# Substitutions in a minibinder against an HK97 gp10 family phage protein

A lone tryptophan, flanked by a histidine and close to a tyrosine, marked the binding site on this HK97 gp10 family phage protein from Lachnoclostridium. The rest of the site combined an exposed strand edge with helices bearing both hydrophobic and acidic side chains.

Target sequence: MWGDAVDVKFDYNDVIANISNELKKIPDGFEREERYALTKIGKVIKSAVEAELDVSDNTDNWKNYDGSMPYRHMRDDVNVTTKKDKSGSSYVVVGGGKLTAYKWHLVNDGTFDSKTGRRIPATRFIDNAMKKMEYKINNIVDELLIKVANGS

Starting 64-residue minibinder: MEYRVRSRAEIAGVTVEVRVSDDGPPRIEVMPESIRDVLEYRVRSPAGRARVRRVAAARLGIPL

All structures and binding effects here were computed, not measured, and may be mistaken.

In the starting model, binder strand 3 paired with the target's strand edge, Ile28 and Val30 forming backbone hydrogen bonds to target Val94 and Val92. Binder strands 1 and 2 covered target Met130 and Ile137, while the binder's two helices lay against the target's N-terminal and C-terminal helices. Each variant was made from the best design so far, the incumbent, and compared with it.

## R6Y + L39G + R53M

Binder Arg6 in strand 1 formed a salt bridge with target Asp109, Leu39 in helix 1 nestled among target Leu23, Phe30, Leu144 and Leu145, and Arg53 in helix 2 touched target Tyr12. Predicted binding was far weaker, and no reliable pose emerged. Removing a buried leucine and a salt bridge together could explain this.

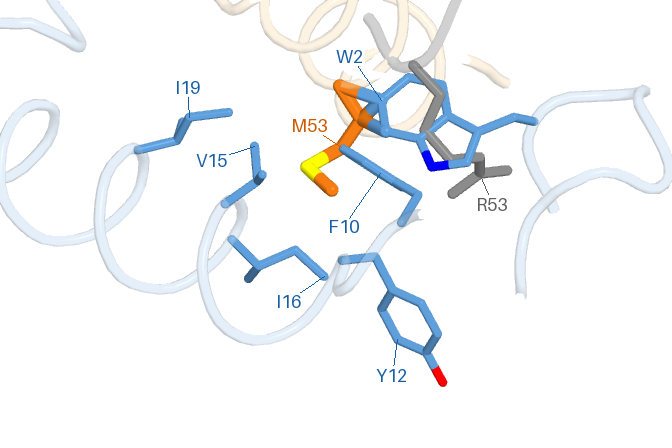
R53M, with the old side chain gray, the new one orange, and target residues including Phe10, Tyr12 and Ile16 blue. Here and below, any dashes link polar atoms that lie close in one sampled model; the text counts only contacts that most of the models share.

## R42W + V55E

Binder Arg42 in helix 1 hydrogen-bonded to target Asn138 and paired with target Asp142, while Val55 in helix 2 rested on target Asp142 and Ile146. The variant scored far below the incumbent and could not be placed with confidence. Losing a positive charge and adding a negative one beside the aspartate probably turned attraction into repulsion.

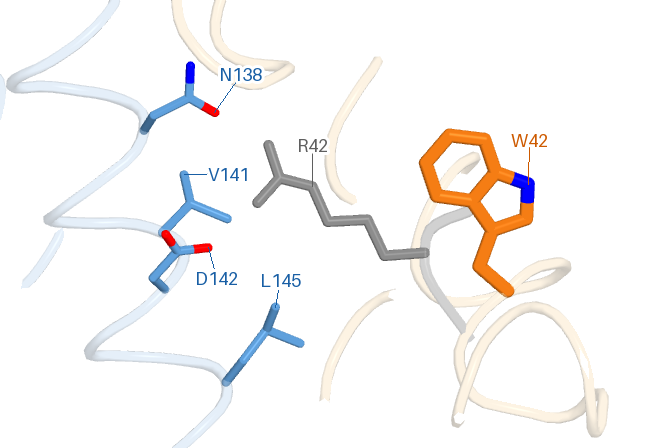
R42W, laid onto the earlier pose, with target Asn138, Val141, Asp142 and Leu145.

## A12R + R53Y

Ala12, in a binder loop, sat against target Ile137 and Asn138, and binder Arg53 against target Tyr12. The pair was predicted to destabilize the complex greatly, leaving its geometry uncertain. Arginine may have been too bulky for the alanine's niche.

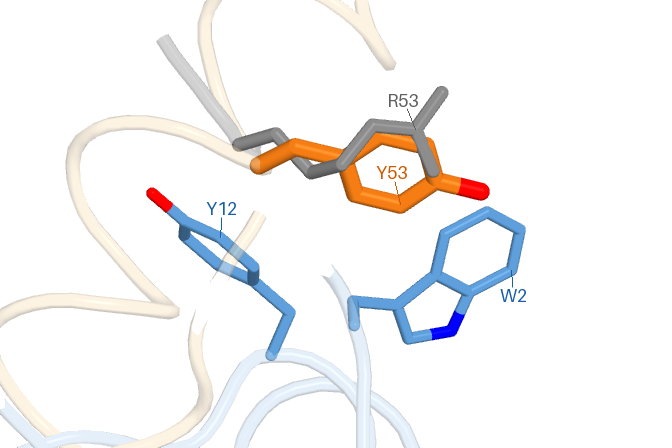
R53Y, laid onto the earlier pose, with target Trp2 and Tyr12.

## P32N + V52F

Binder Pro32, just after strand 3, touched target Leu38 and Tyr91. Val52 in binder helix 2 only grazed target Val15, Ile16, Ile19 and Leu145. Predicted binding improved, and this variant became the incumbent.

Phe52 reached target Ile16, Ile19, Leu145 and Ile146, and Asn32 made a backbone hydrogen bond with target Ser90. The ring likely filled a hydrophobic gap between helices, while replacing proline, which lacks a backbone NH, may have extended the strand pairing. Neither substitution was tested alone.

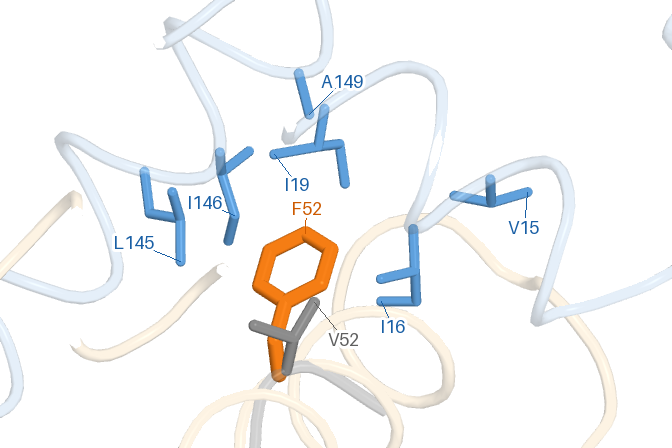
V52F among target Ile16, Ile19, Leu145 and Ile146.

## V14I + R49Y

Binder Val14 in strand 2 contacted target Ile41 and Ile137, and Arg49 in helix 2 contacted target Ile16. Predicted binding was reduced. Ile14 added target Val141, and Tyr49 hydrogen-bonded to the backbone of target Tyr12, but the binder's tail lost contacts with target Phe10 and Tyr12. The new tyrosine may have competed with the tail.

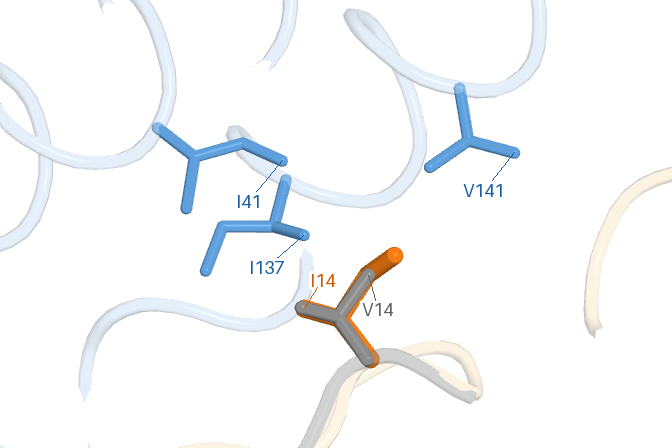
V14I beside target Ile41, Ile137 and Val141.

## V30S + I62Y

Binder Val30 in strand 3 lay against target Leu38 and Val92, and Ile62 in the tail against target Phe10 and Tyr12. The variant was expected to be a much weaker binder and had no dependable pose. Serine can still pair through its backbone, so lost hydrophobic packing was one plausible cause.

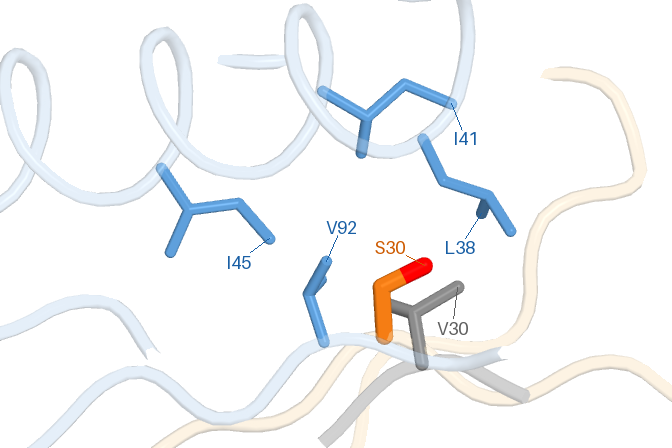
V30S with target Leu38, Ile41, Ile45 and Val92.

## I11V + L39E

Binder Ile11 in strand 1 covered target Met130, Met133, Glu134 and Ile137, while Leu39 occupied the hydrophobic cluster around target Phe30. Predicted binding fell sharply, with no trustworthy pose. Burying a carboxylate was the likelier problem, consistent with the earlier variant carrying L39G, though valine also offered less surface.

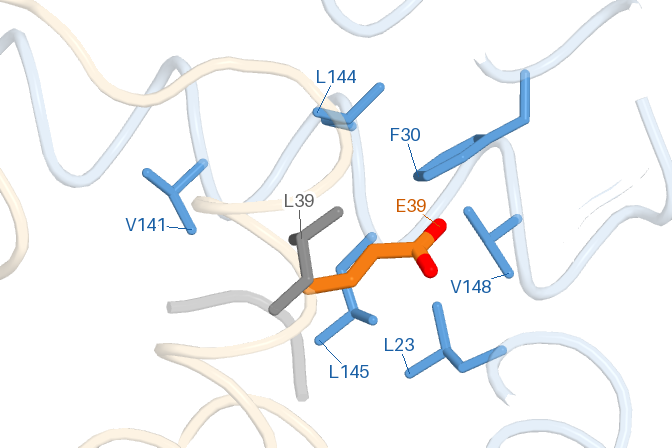
L39E, laid onto the earlier pose, amid target Leu23, Phe30, Leu144 and Leu145.

## F52Y + P63L

Binder Phe52 bridged the target's terminal helices, and the backbone of Pro63 in the tail hydrogen-bonded to target Tyr12. Predicted binding was essentially unchanged, so the incumbent stayed. Tyr52 met target Val15, Leu145 and Ala149, whereas Leu63 made no lasting contact. Position 52 apparently accepted either aromatic ring.

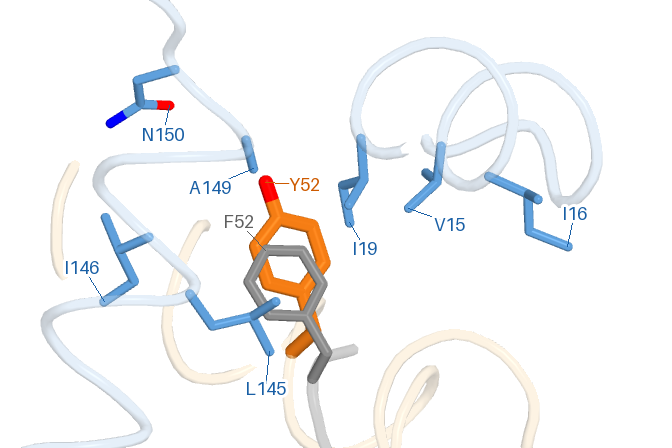
F52Y near target Val15, Ile19, Leu145 and Ala149.

## E33N + R53L

Binder loop residue Glu33 hydrogen-bonded to target Ser89, and Arg53 now hydrogen-bonded to target Asn13 besides touching Tyr12. This variant scored far below the incumbent. Leu53 kept only the tyrosine contact, Asn33 disengaged, and binder Asn32 lost its backbone bond to target Ser90. The forfeited hydrogen bonds may together account for the drop.

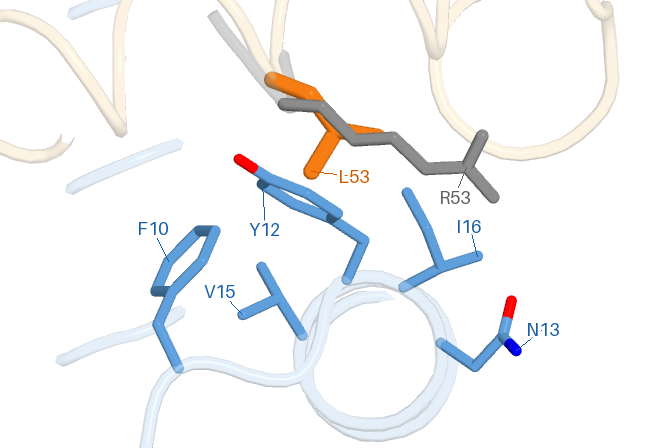
R53L beside target Phe10, Tyr12 and Asn13.

## A12M + I35Q

Binder Ala12 abutted target Ile137 and Asn138, and Ile35 in helix 1 leaned on target Ala37, Leu38 and Ile41. The substitutions were predicted to destabilize the complex severely, and no clear pose remained. Crowding at position 12, as suspected with arginine, or a polar amide on a nonpolar patch could have been responsible.

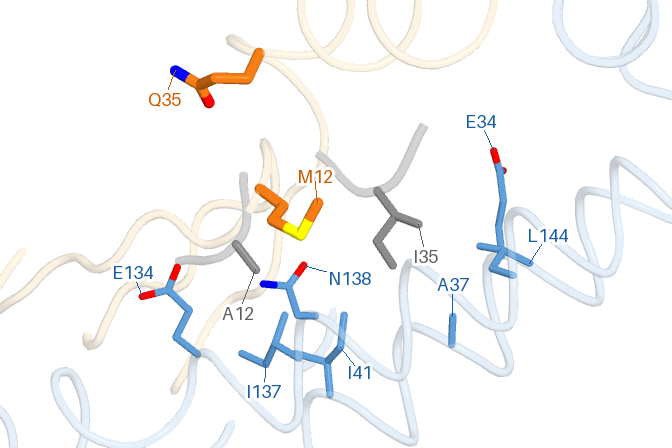
I35Q and A12M, laid onto the earlier pose, with target Ala37, Ile41, Ile137 and Asn138.

## E29F + N32F + R51Q

Binder Glu29 in strand 3 lay across target Tyr91 and Val93, Asn32 paired with target Ser90, and Arg51 in helix 2 bonded to target Asn138 and Asp142. Predicted binding was weaker. In a shifted pose, Phe29 kept the same neighbors, Phe32 turned toward target Glu34, Leu38 and Leu144, and Gln51 touched Asp142 without a salt bridge. The new packing seemingly did not repay the lost contacts.

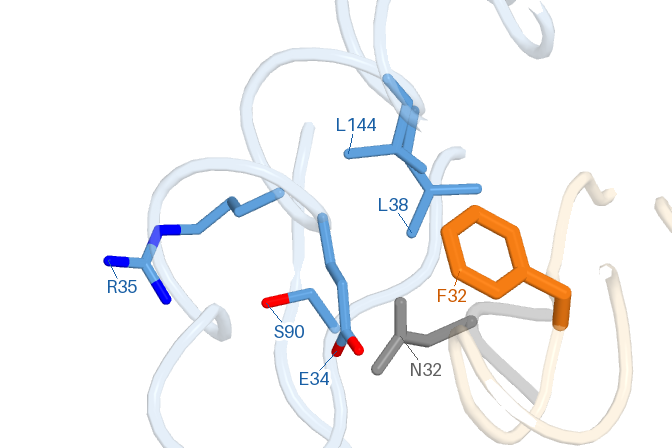
N32F with target Glu34, Leu38, Ser90 and Leu144.

## G24Y + N32S

In the binder's loops, Gly24 brushed target His105 and Asn32 was bonded to target Ser90. Predicted binding was greatly reduced. Tyr24 found no stable partner, Ser32 only skimmed target Tyr91, and binder Val30 left target Leu38. The end of the paired strand may have loosened, or the loop may have needed glycine's flexibility.

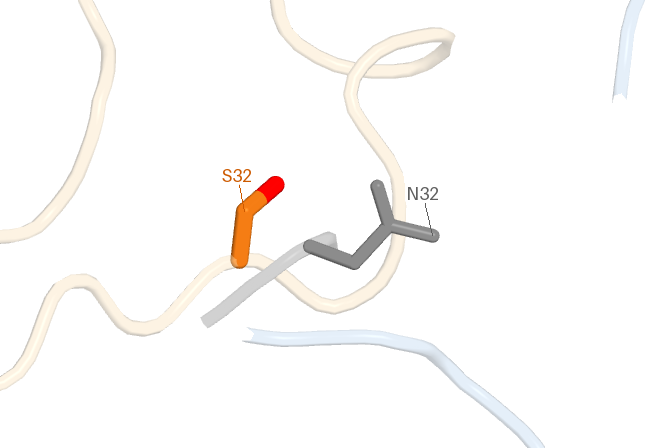
N32S, with the old binder laid onto the new pose and no target residue near enough to draw.

## P25W + R53E

Binder loop residue Pro25 touched target Ala101, and Arg53 engaged target Tyr12 and Asn13. A far weaker binder was expected from this pair. Trp25 added target Tyr102, but Glu53 lost the hydrogen bond to Asn13, and packing was lost elsewhere. Every variant replacing Arg53 had fared badly, which implicated the arginine without isolating it.

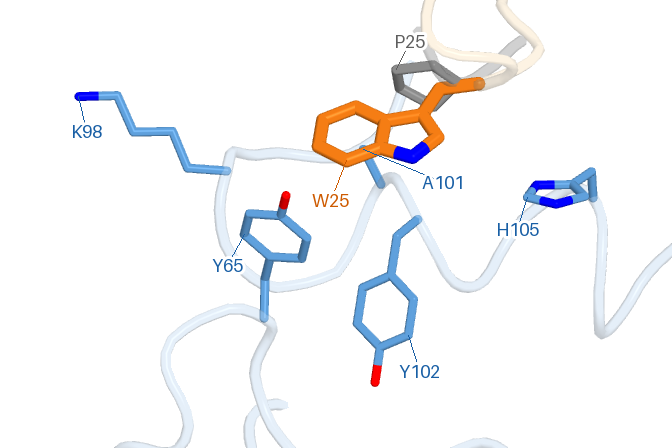
P25W near target Ala101, Tyr102 and His105.

## V38L + I62V

Binder Val38 in helix 1 touched target Val141, while Ile62 contacted target Phe10 and made a backbone hydrogen bond to Tyr12. The variant scored far below the incumbent. Leu38 kept its partner, but Val62 retained only Phe10. A looser tail possibly contributed, although the contacts hardly explained so large a loss.

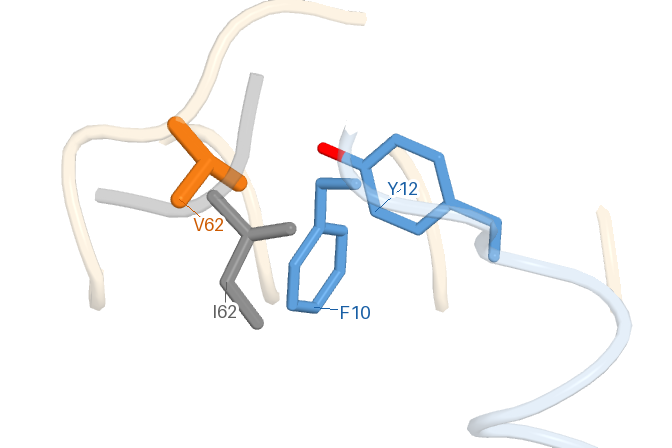
I62V, with the old binder laid onto the new pose, beside target Phe10 and Tyr12.

## R42M + R44L + L60M

Binder Arg42 held target Asn138 and Asp142, nearby Arg44 had no regular partner, and Leu60 in helix 2 scarcely reached target Ile146 and Asn150. Predicted binding was reduced. Met42 touched only target Leu145, and the other two positions remained peripheral. The missing salt bridge and hydrogen bond were the probable cause.

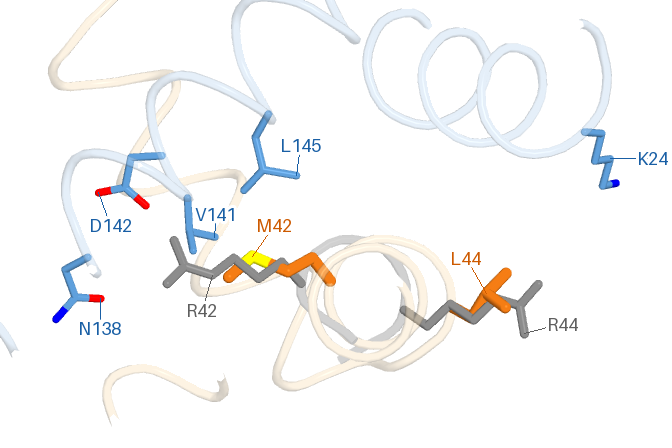
R42M and R44L with target Lys24, Asn138, Asp142 and Leu145.

## R42Q + F52Y

Binder Arg42 paired with target Asp142, and Phe52 sat among target Ile16, Ile19, Leu145 and Ile146. The combination was predicted to destabilize the complex. Tyr52 preserved those contacts, whereas Gln42 merely brushed target Leu145. Since F52Y had been tolerated earlier, the arginine's loss was the likelier reason.

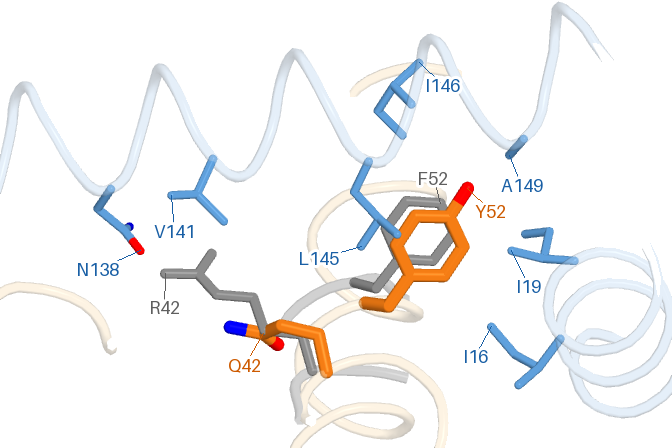
F52Y and R42Q with target Ile16, Ile19, Asn138 and Leu145.

## V18A + G24F

Binder Val18 in strand 2 lightly touched target Ile126 and Met130, as Gly24 did target His105. Predicted binding was much weaker, with no convincing pose. Such faint contacts did not explain this, and the binder's own fold may have suffered.

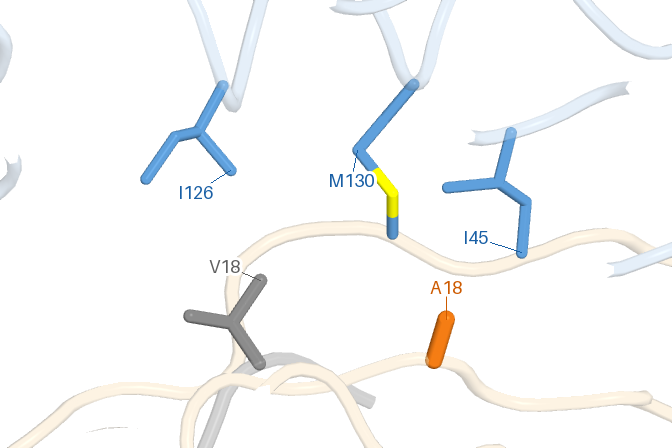
V18A, laid onto the earlier pose, with target Ile45, Ile126 and Met130.

## V20E + R36H

Binder Val20 in strand 2 hardly reached target His105, while Arg36 in helix 1 touched target Ile26 and formed a salt bridge with Glu34. The variant scored above the incumbent and replaced it. Glu20 hydrogen-bonded to target His105, and His36 held target Glu34 through a hydrogen bond. Giving the target histidine a polar partner may have helped, but the two effects were not separated.

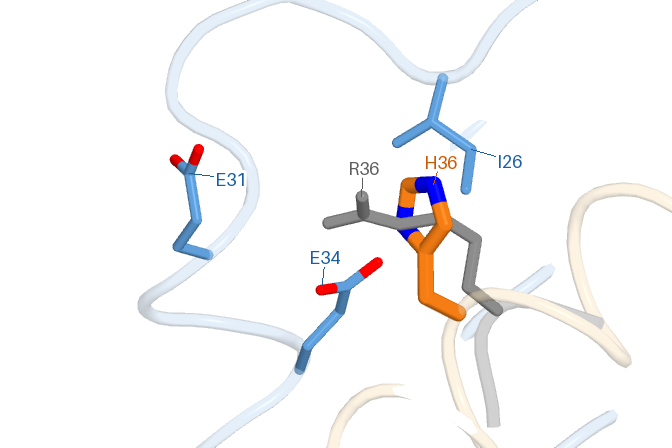
R36H beside target Ile26, Glu31 and Glu34.

## E33L + R51L + R59V

Binder Glu33 by now had no persistent contact, Arg51 hydrogen-bonded to target Asn138, and Arg59 in helix 2 grazed target Asp142 and Ile146. The substitutions were predicted to stabilize the complex and were carried forward.

The pose shifted. Leu33 met target Glu34 and Leu38, Leu51 lay on target Asp142 and Ile146, and Val59 reached target Ile19, Glu22 and Ala149. Broader nonpolar packing plausibly outweighed the loss of binder Asn32's backbone bond to target Ser90, though no single substitution could be credited.

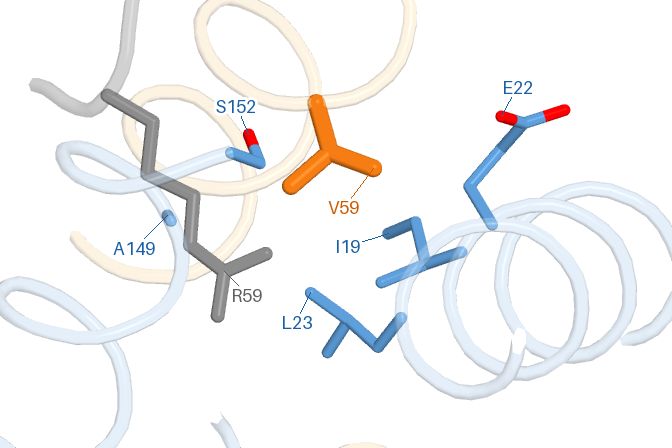
R59V, with the old binder laid onto the new pose, near target Ile19, Glu22 and Ala149.

## P32N + V52F + V20E + R36H + E33L + R51L + R59V

The best design carried these seven substitutions and was expected to be a far stronger binder than the starting one, with a confidently modelled interface.

Final sequence: MEYRVRSRAEIAGVTVEVRESDDGPPRIEVMNLSIHDVLEYRVRSPAGRALFRRVAAAVLGIPL

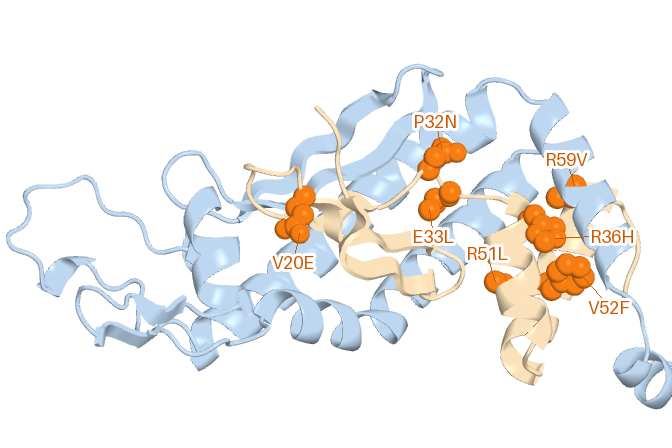
The final complex, with the target pale blue, the binder pale orange, and side chains that differ from the start as orange spheres.

The predictions favored a binder that paired its strand 3 with target Val92 and Val94, using hydrophobic side chains at 28 and 30. Beside it, binder Ile11, a small residue at 12 and the strand 2 valines covered the target helix from Ile126 to Asn138, while binder Pro26 rested on target Trp104.

Against the target's helices, they favored an aromatic ring at binder position 52 and aliphatic side chains at 33, 35, 39, 51, 55 and 59. The best-supported polar anchor was binder Arg42, facing target Asn138 and Asp142. Binder Glu20, Asn32 and His36 arrived in improved variants, but their initial hydrogen bonds did not persist in the final pose, so their roles were less certain.

The predictions disfavored glycine or polar residues in the hydrophobic core of the interface, an acid facing target Asp142, bulk at binder positions 12 and 24, and replacement of binder Arg42, Arg53 or Ile62. Each of these cautions rested on variants carrying several substitutions at once.